A tryptophan, followed in the same helix by an arginine and a phenylalanine, marks the binding site on this target, a NUDIX domain-containing protein from Flavobacteriaceae. The rest of the site spreads across strands, loops and another helix. Nothing here rests on measurement: every structure and every effect is a prediction.

The target sequence is: MKRIPSSLIISSGVIIISHDKKILLIKPKGLAKGHFSLPKGMRNENECIKKTALRETFEEVGIELCLEDLGKQYVINYFNKNVLTKRVFCYLVKLTFEKEKKINLVLQKEEVDSCSFYEKEDALELVFWRFKELLKLDEIWS

The starting minibinder is: NELPEEVKEQLKPYVEKLLATGELSDAQMVDAIIIVLDETRAEAKRLVAKNGPEFRRMMRQIAEELAEESANQ

Modelled complex:
């Protein structure tokens, strides 16, 4: 078992797939070059990881989700050598056309440079490398 | 999870500074955390302030690994 330090970062977010099979990615503010990522963020004290995903999605891109929208959970672990430094819980959210029509993106100006839906091939080239294996899973796109 | 070459290139000035002087400034640590951990700048600042020593150890380990790779080429 790899060690878990006291400063383990716990983040939660969403894999939002549009009705026409595109993924919502954000470009966080502060990166010199195009690291794109999922809507996600750090868990608040005493906050459950599902609530974190809902809160961060609304804060960063203005999308209101409820617990029923959250599908299968995926976990991405960041290791540095044998030390687990960050764990990201990602919830699959497949939008219907009706829900998608009601979305009005509102970006958190201090944290997010841009947000858009991307085709799978583009998303695989753009996304932060730690998410590439997740986005290769066929079930994400089906 | 080995770091991709693109990430190693982004880290190069920070790794070189760390190997040459033994430390990074808080601002340099913030940049490194963004590059390695995909954090926003605001969150990276909080991590340096609250858990600086642990993330500085992480960067030292990365720098040592990359120095070993260069020595073996």
């Amino acid at each position: 078992m790899k060690r878990i330090p006291s400063s383990l970062i716990i983040s939660s977010g969403v894999i939002i797939i549009s009705h026409d099979k595109k993924i919502l990615l954000i470009k966080p503010k502060g990166l010199a070059k195009g690291h794109f990522s999922l809507p996600k963020g750090m868990r608040n004290e005493n906050e459950c990881i599902k609530k974190t995903a809902l809160r961060e999605t609304f804060e960063e891109v203005g999308i209101e989700l409820c617990l029923e929208d959250l599908g299968k959970q995926y976990v991405i672990n960041y290791f540095n050598k044998n030390v687990l430094t960050k764990r990201v819980f990602c919830y699959l959210v497949k939008l219907t056309f009706e829900k998608e029509k009601k979305i009005n993106l509102v970006l958190q100006k201090e944290e997010v440079d841009s947000c858009s839906f991307y085709e799978k091939e583009d998303a695989l080239e753009l996304v932060f490398w730690r998410f590439k294996e997740l986005l290769k899973l066929d079930e994400i796109w089906s | 999870n080995e770091l991709p070459e693109e990430v190693k290139e982004q880290l190069k000035p920070y790794v070189e500074k760390l190997l040459a002087t033994g430390e990074l400034s808080d601002a340099q640590m913030v940049d490194a955390i963004i590059i390695v951990l995909d954090e926003t700048r605001a969150e990276a600042k909080r991590l340096v302030a609250k858990n600086g020593p642990e993330f500085r150890r992480m960067m030292r380990q990365i720098a040592e690994e990359l120095a070993e790779e260069s020595a073996n080429q």

The binder has three helices. Its Leu37 and the loop that follows meet target Tyr78, Lys86, Lys40 and Phe128, while its third helix lies along target Ser7, Ile9 and Met42. Each design is compared with the template, the best sequence so far, and all substitutions are in the binder.

Carrying L3M+E43I+Q61D, the binder is predicted to attach far less firmly. In the template, Leu3 rests on target Trp129, Glu43 lies against target Met42, and Gln61 hydrogen-bonds to target Asn80. The shorter aspartate might fail to reach that partner, but the variant has no reliable pose in which to check.

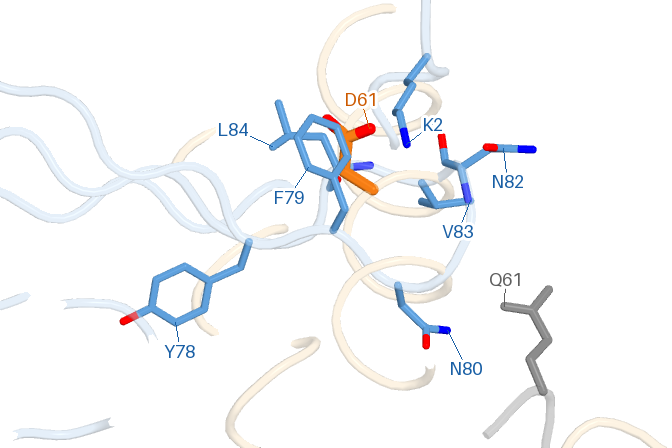
Q61D laid onto the template's pose near target Phe79 and Asn80, with the old side chain gray, the new one orange and target residues blue. Each close-up shows one of several predicted models, with close polar atoms joined by dashes; the description keeps to bonds found in a majority of the models.

Once L37E+L47A is introduced, the modelled interaction weakens. Glu37 still touches target Tyr78, but trades a backbone hydrogen bond to target Lys86 for bonds to target Asn80 and Thr85. Ala47 only grazes target Ile9, whereas leucine covered both Ile9 and Met42. The new polar bonds apparently cannot repay the loss of greasy surface.

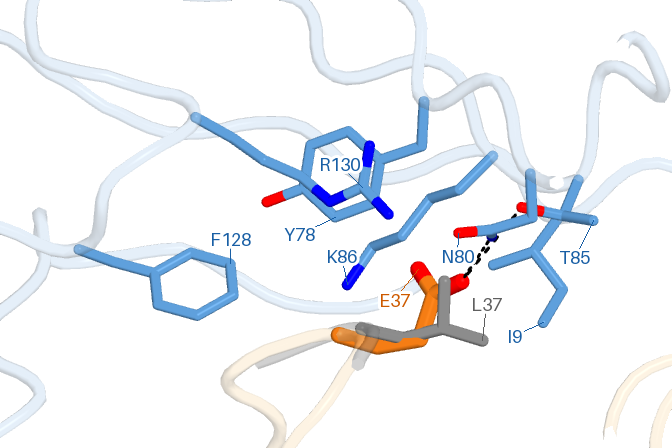
L37E among target Tyr78, Asn80, Thr85 and Lys86.

The binder bearing N1Q+L37F+F55H is expected to engage the target less tightly than the template does. Gln1 reaches target Trp129 and Arg130, and Phe37 extends its packing from target Tyr78 to Ile9, Thr85 and Lys86. The smaller, more polar His55, however, nearly loses target Ile9, which may outweigh those gains.

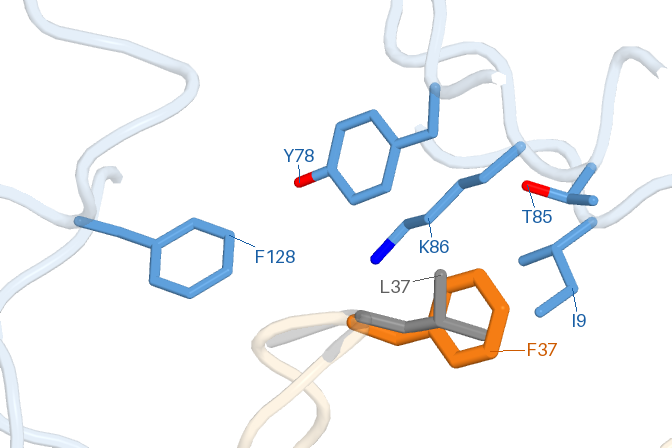
L37F beside target Ile9, Tyr78, Thr85 and Lys86.

With N1G+F55N, the binder is predicted to attach less firmly. Position 1 had no stable contact, and glycine there only brushes target Phe79. Asn55 gives up the phenylalanine's packing on target Ile9 and finds no replacement. This again suggests that the isoleucine needs a nonpolar partner.

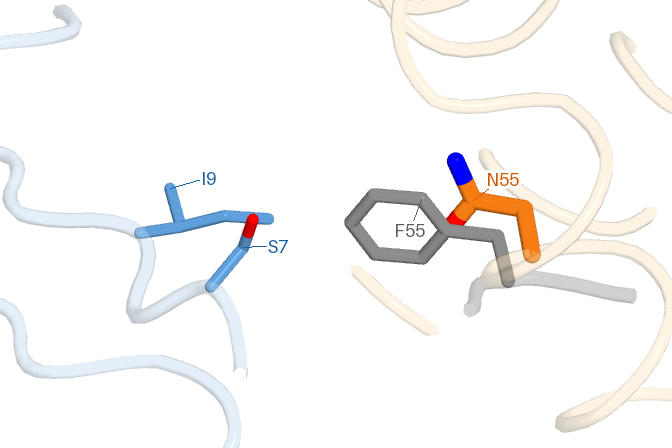
F55N near target Ser7 and Ile9.

Once E2P+E39R is introduced, the computed interaction weakens sharply, and no dependable pose emerges. Glu2 only skimmed target Trp129, but Glu39 formed a salt bridge with target Lys86. Arginine would turn that attraction into repulsion, a plausible cause, although the proline may contribute.

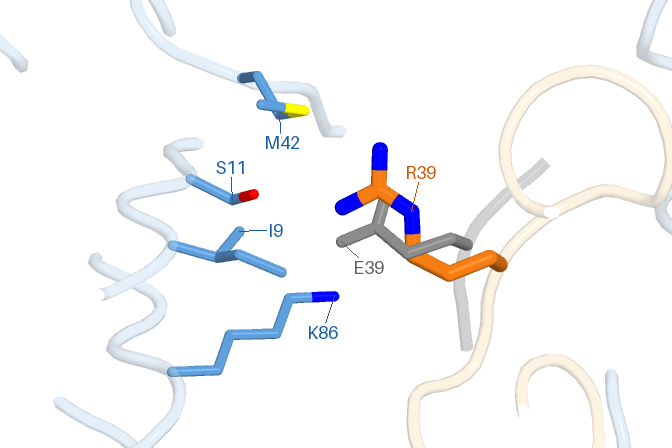
E39R near target Ile9, Met42 and Lys86.

The binder bearing E2A+P4M+E54Y is predicted to hold the target less tightly than the template. Ala2 and Met4 meet target Trp129 much as their predecessors did. Tyr54 stays against target Ser7, but loses the glutamate's hydrogen bond to it and the contact with target Pro5. Binder Thr40 also drops its bond to target Glu111, so lost polar contacts may be the cost.

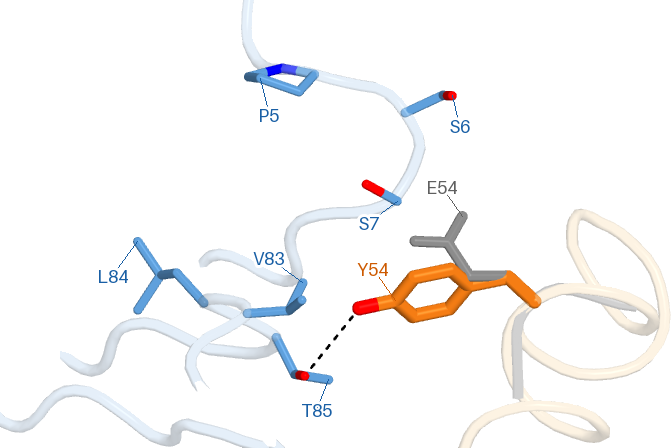
E54Y beside target Pro5, Ser6 and Ser7.

Carrying L37D+A42K, the binder is expected to attach less firmly. Asp37 keeps its contacts with target Tyr78 and Lys86 and adds a salt bridge to target Arg130. Lys42 settles against target Glu111, which alanine hardly touched. Yet binder Asp38 and Thr40 each give up a hydrogen bond. As with glutamate, a charge at position 37 may be a poor exchange for a hydrophobic side chain.

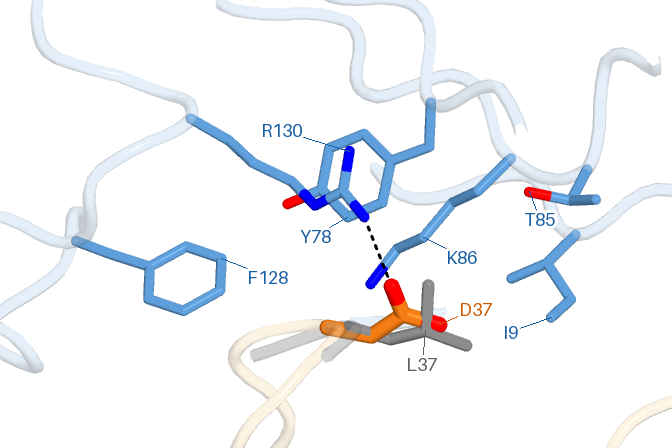
L37D among target Tyr78, Lys86 and Arg130.

Once Q10E+N51H is introduced, the predicted interaction strengthens, and this design becomes the template. Gln10 had no lasting contact, while Glu10 lightly touches target Lys33 and Gly34, where the lysine may favor its negative charge. His51 rests on target Ser7 as asparagine did. Binder Leu37 gains packing on target Thr85, and binder Phe55 on target Ser7, so the benefit may come partly from a snugger overall fit.

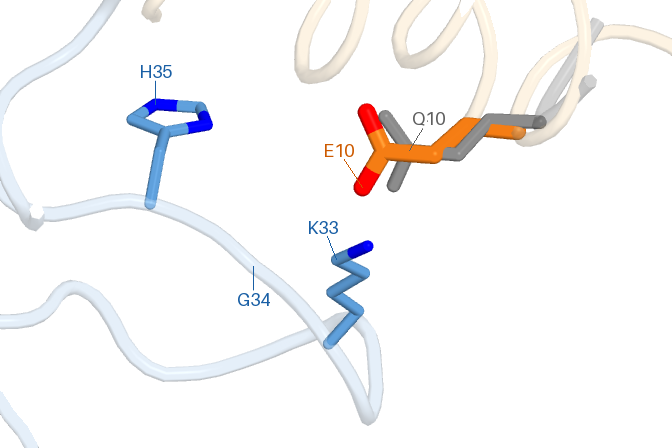
Q10E near target Lys33, Gly34 and His35.

The binder bearing N1Q+V36L is modelled to engage the target more tightly than the template does, and both substitutions are kept. Asn1 only brushed target Phe79, but the longer glutamine packs on it and hydrogen-bonds to target Arg130. Leu36, like the valine, makes only glancing contact around target Phe128 and Arg130. Elsewhere, binder Glu10 settles on target His35 and binder Asp38 forms a salt bridge with target Lys86. Gln1 is the more visible contributor, though the pair cannot be separated.

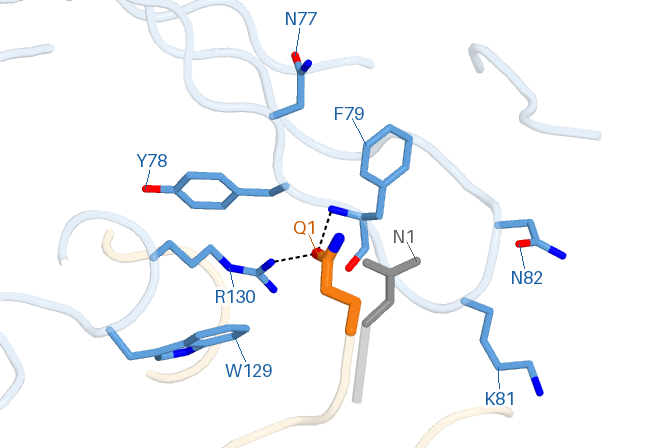
N1Q beside target Phe79, Trp129 and Arg130.

Carrying L3E+L47W+E54I, the binder is predicted to attach much less firmly. Position 3 leaves the edge of target Trp129 and Arg130 to hydrogen-bond with target Asn80. Ile54 touches target Ser7 but cannot bond to it as glutamate did. Trp47 still covers target Ile9 and Met42, but binder Phe55 loses Ile9, perhaps crowded out by the bulky indole.

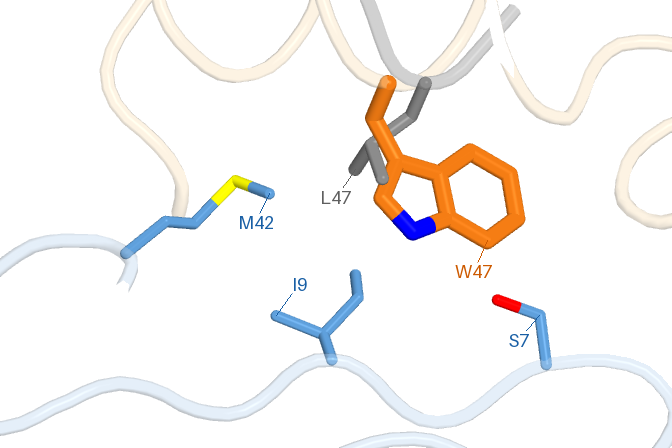
L47W against target Ser7, Ile9 and Met42.

Once A42S+E68A is introduced, the computed interaction persists essentially unaltered, and the template stays. Ser42 hydrogen-bonds to target Glu111, as alanine did through its backbone, and position 68 has no regular partner in either form. Binder Asp38 loses its contacts with target Tyr78 and its salt bridge to target Lys86, at little apparent cost.

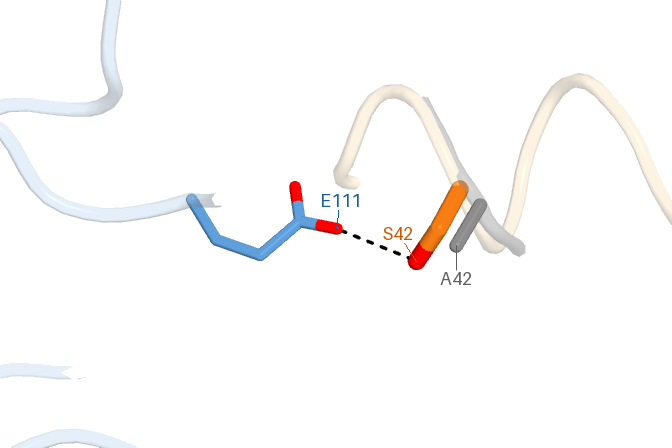
A42S next to target Glu111.

The binder bearing V7T+L37F+D38N is predicted to grip more tightly than the template and takes its place. Thr7, like valine, just skims target Trp129. Phe37 spreads across target Ile9, Tyr78, Thr85 and Lys86, where leucine packed only on Thr85, and keeps the backbone bond to Lys86. Asn38 gives up target Tyr78 and the aspartate's salt bridges, but hydrogen-bonds to target Ser37, Lys40 and the backbone of His35. An amide can donate as well as accept hydrogen bonds, which may suit this spot. Both N1Q and L37F have now appeared in improved designs, making F55H the likelier liability in their earlier combination.

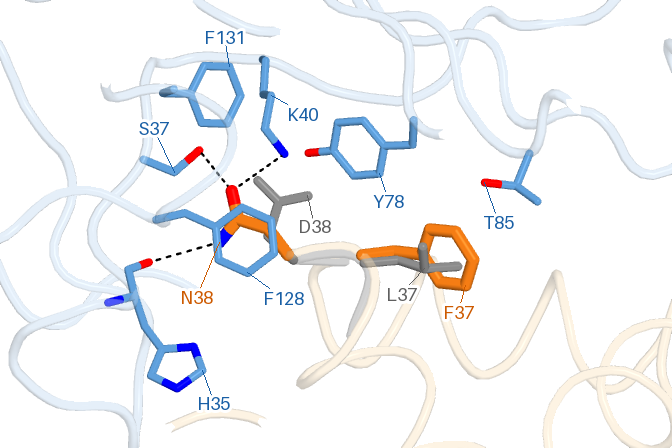
D38N and L37F among target His35, Ser37, Lys40, Tyr78, Thr85 and Phe128.

With N38L+T40H, the binder is expected to attach far less firmly, and its pose becomes uncertain. A leucine side chain cannot make the hydrogen bonds of Asn38, and histidine is bulkier than the threonine that lay against target Glu111. Either could plausibly unseat this loop.

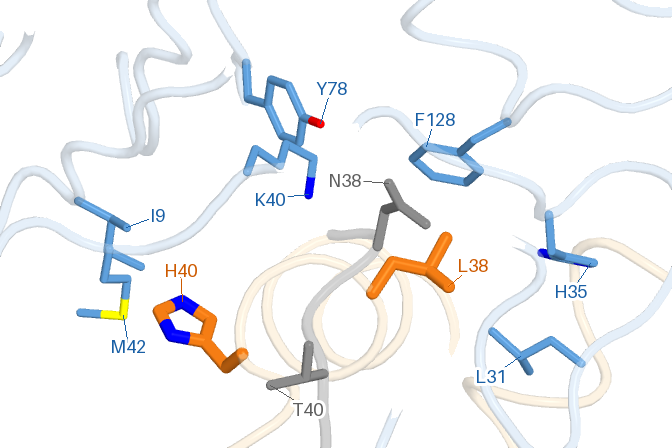
N38L and T40H near target His35, Lys40, Met42 and Phe128.

Once N38W+F55Y+Q61R is introduced, the modelled interaction weakens greatly. Trp38 packs on target Ala32, His35 and Phe128, but retains only the backbone bond to target Lys40 from the asparagine's network. Tyr55 keeps its packing and adds a bond to the backbone of target Ser7, while Arg61 abandons target Asn80. Binder Glu10 also loses target His35. Added bulk seems no substitute for these polar contacts.

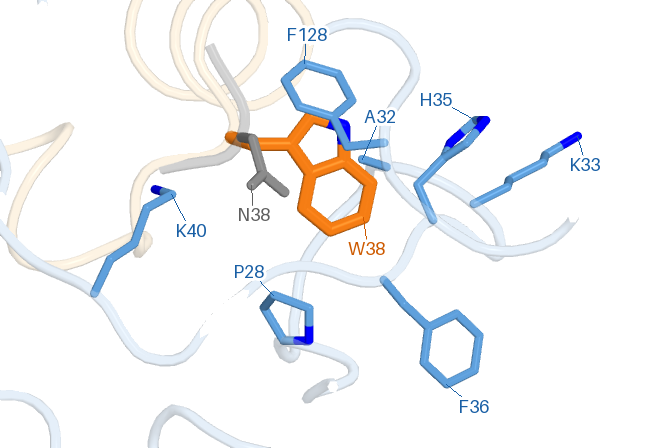
N38W among target Ala32, His35, Lys40 and Phe128.

The binder bearing F37Y+H51F is predicted to engage the target far less tightly than the template does. Tyr37 preserves the phenylalanine's contacts and adds a hydrogen bond to target Thr85, and Phe51 rests on target Ser7 as histidine did. Elsewhere, binder Asn38 loses its side-chain bond to target Lys40, and binder Glu54 its bond to target Ser6. These modest changes do not readily explain so large a drop.

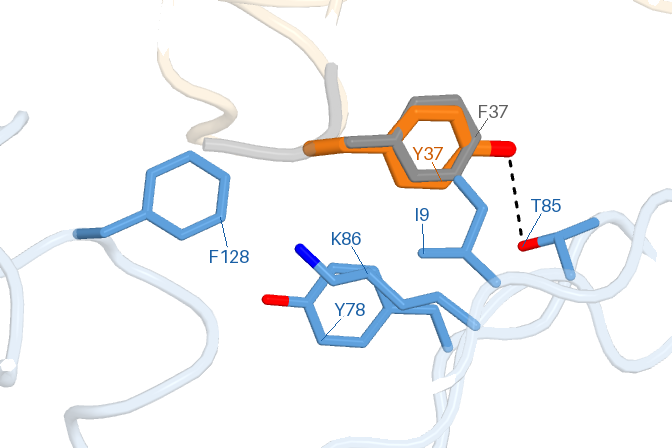
F37Y beside target Ile9, Tyr78, Thr85 and Lys86.

Carrying E10F+E43R, the binder is computed to attach much less firmly. Phe10 loses the glutamate's packing and hydrogen bond with target His35. Arg43 looks attractive, replacing a like-charge approach to target Glu56 with salt bridges to Glu56 and Glu60. However, it forfeits the bond to the backbone of target Met42, and binder Asn38 loses its bonds to target Ser37 and Lys40. The new charge pairs may come at the expense of the central loop.

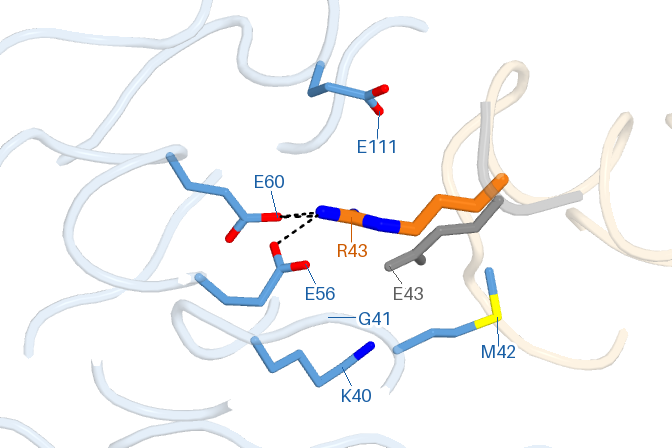
E43R near target Met42, Glu56 and Glu60.

Once T40Y+L47W is introduced, the predicted interaction weakens severely, leaving no trustworthy pose. In the template, Thr40 fits against target Glu111 and Leu47 against target Ile9 and Met42. Both replacements are much larger, so crowding is a reasonable guess.

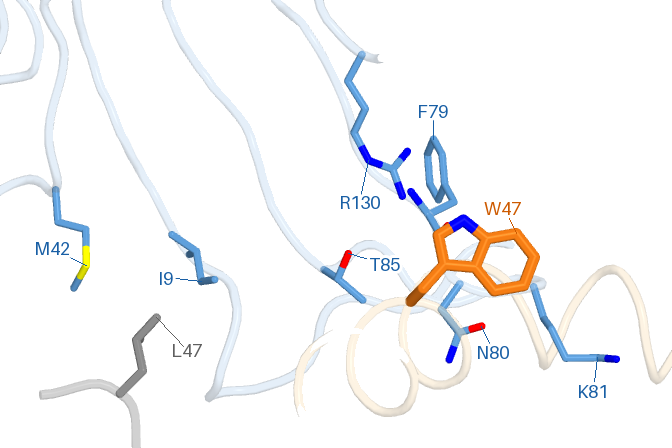
L47W laid onto the template's pose near target Ile9 and Met42.

The best design is therefore the last template, carrying N1Q+V7T+Q10E+V36L+L37F+D38N+N51H. It is predicted to bind far better than the starting sequence, with a confidently modelled interface.

Its sequence is: QELPEETKEELKPYVEKLLATGELSDAQMVDAIIILFNETRAEAKRLVAKHGPEFRRMMRQIAEELAEESANQ

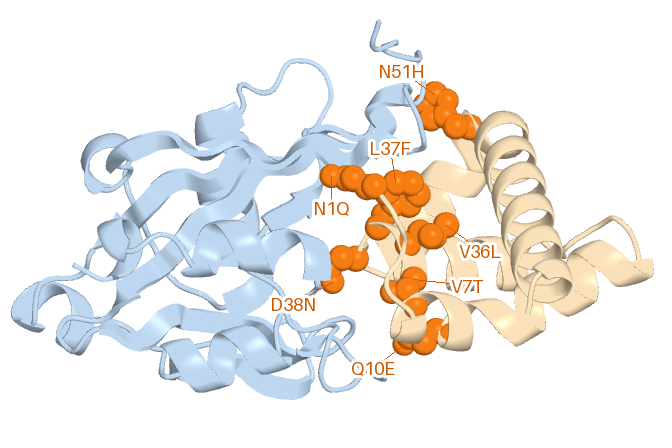
The final complex, with the target pale blue, the binder pale orange and side chains that differ from the start as orange spheres.

Because substitutions always came in groups, the preferences at single positions are inferences. The predictions favor a hydrophobic core around target Ile9: binder Phe37, which also covers target Tyr78, Thr85 and Lys86, together with binder Leu47 and Phe55. Designs with an acid or tyrosine at 37, alanine or tryptophan at 47, or a more polar residue at 55 all fare worse.

Beside that core, the predictions favor a compact polar loop in the binder, with Asn38 bonding to target His35, Ser37 and Lys40, an acid at 39 facing target Lys86, and a small Thr40 against target Glu111. At the rim, they favor hydrogen-bonding side chains: binder Gln1 for target Phe79 and Arg130, Glu10 for target His35, Glu43 for the backbone of target Met42, Glu54 for target Ser6, and Gln61 for target Asn80. The changes to avoid are hydrophobic or bulky residues at binder positions 38 and 40, a positive charge at 39, and new salt bridges that cost the loop its hydrogen bonds.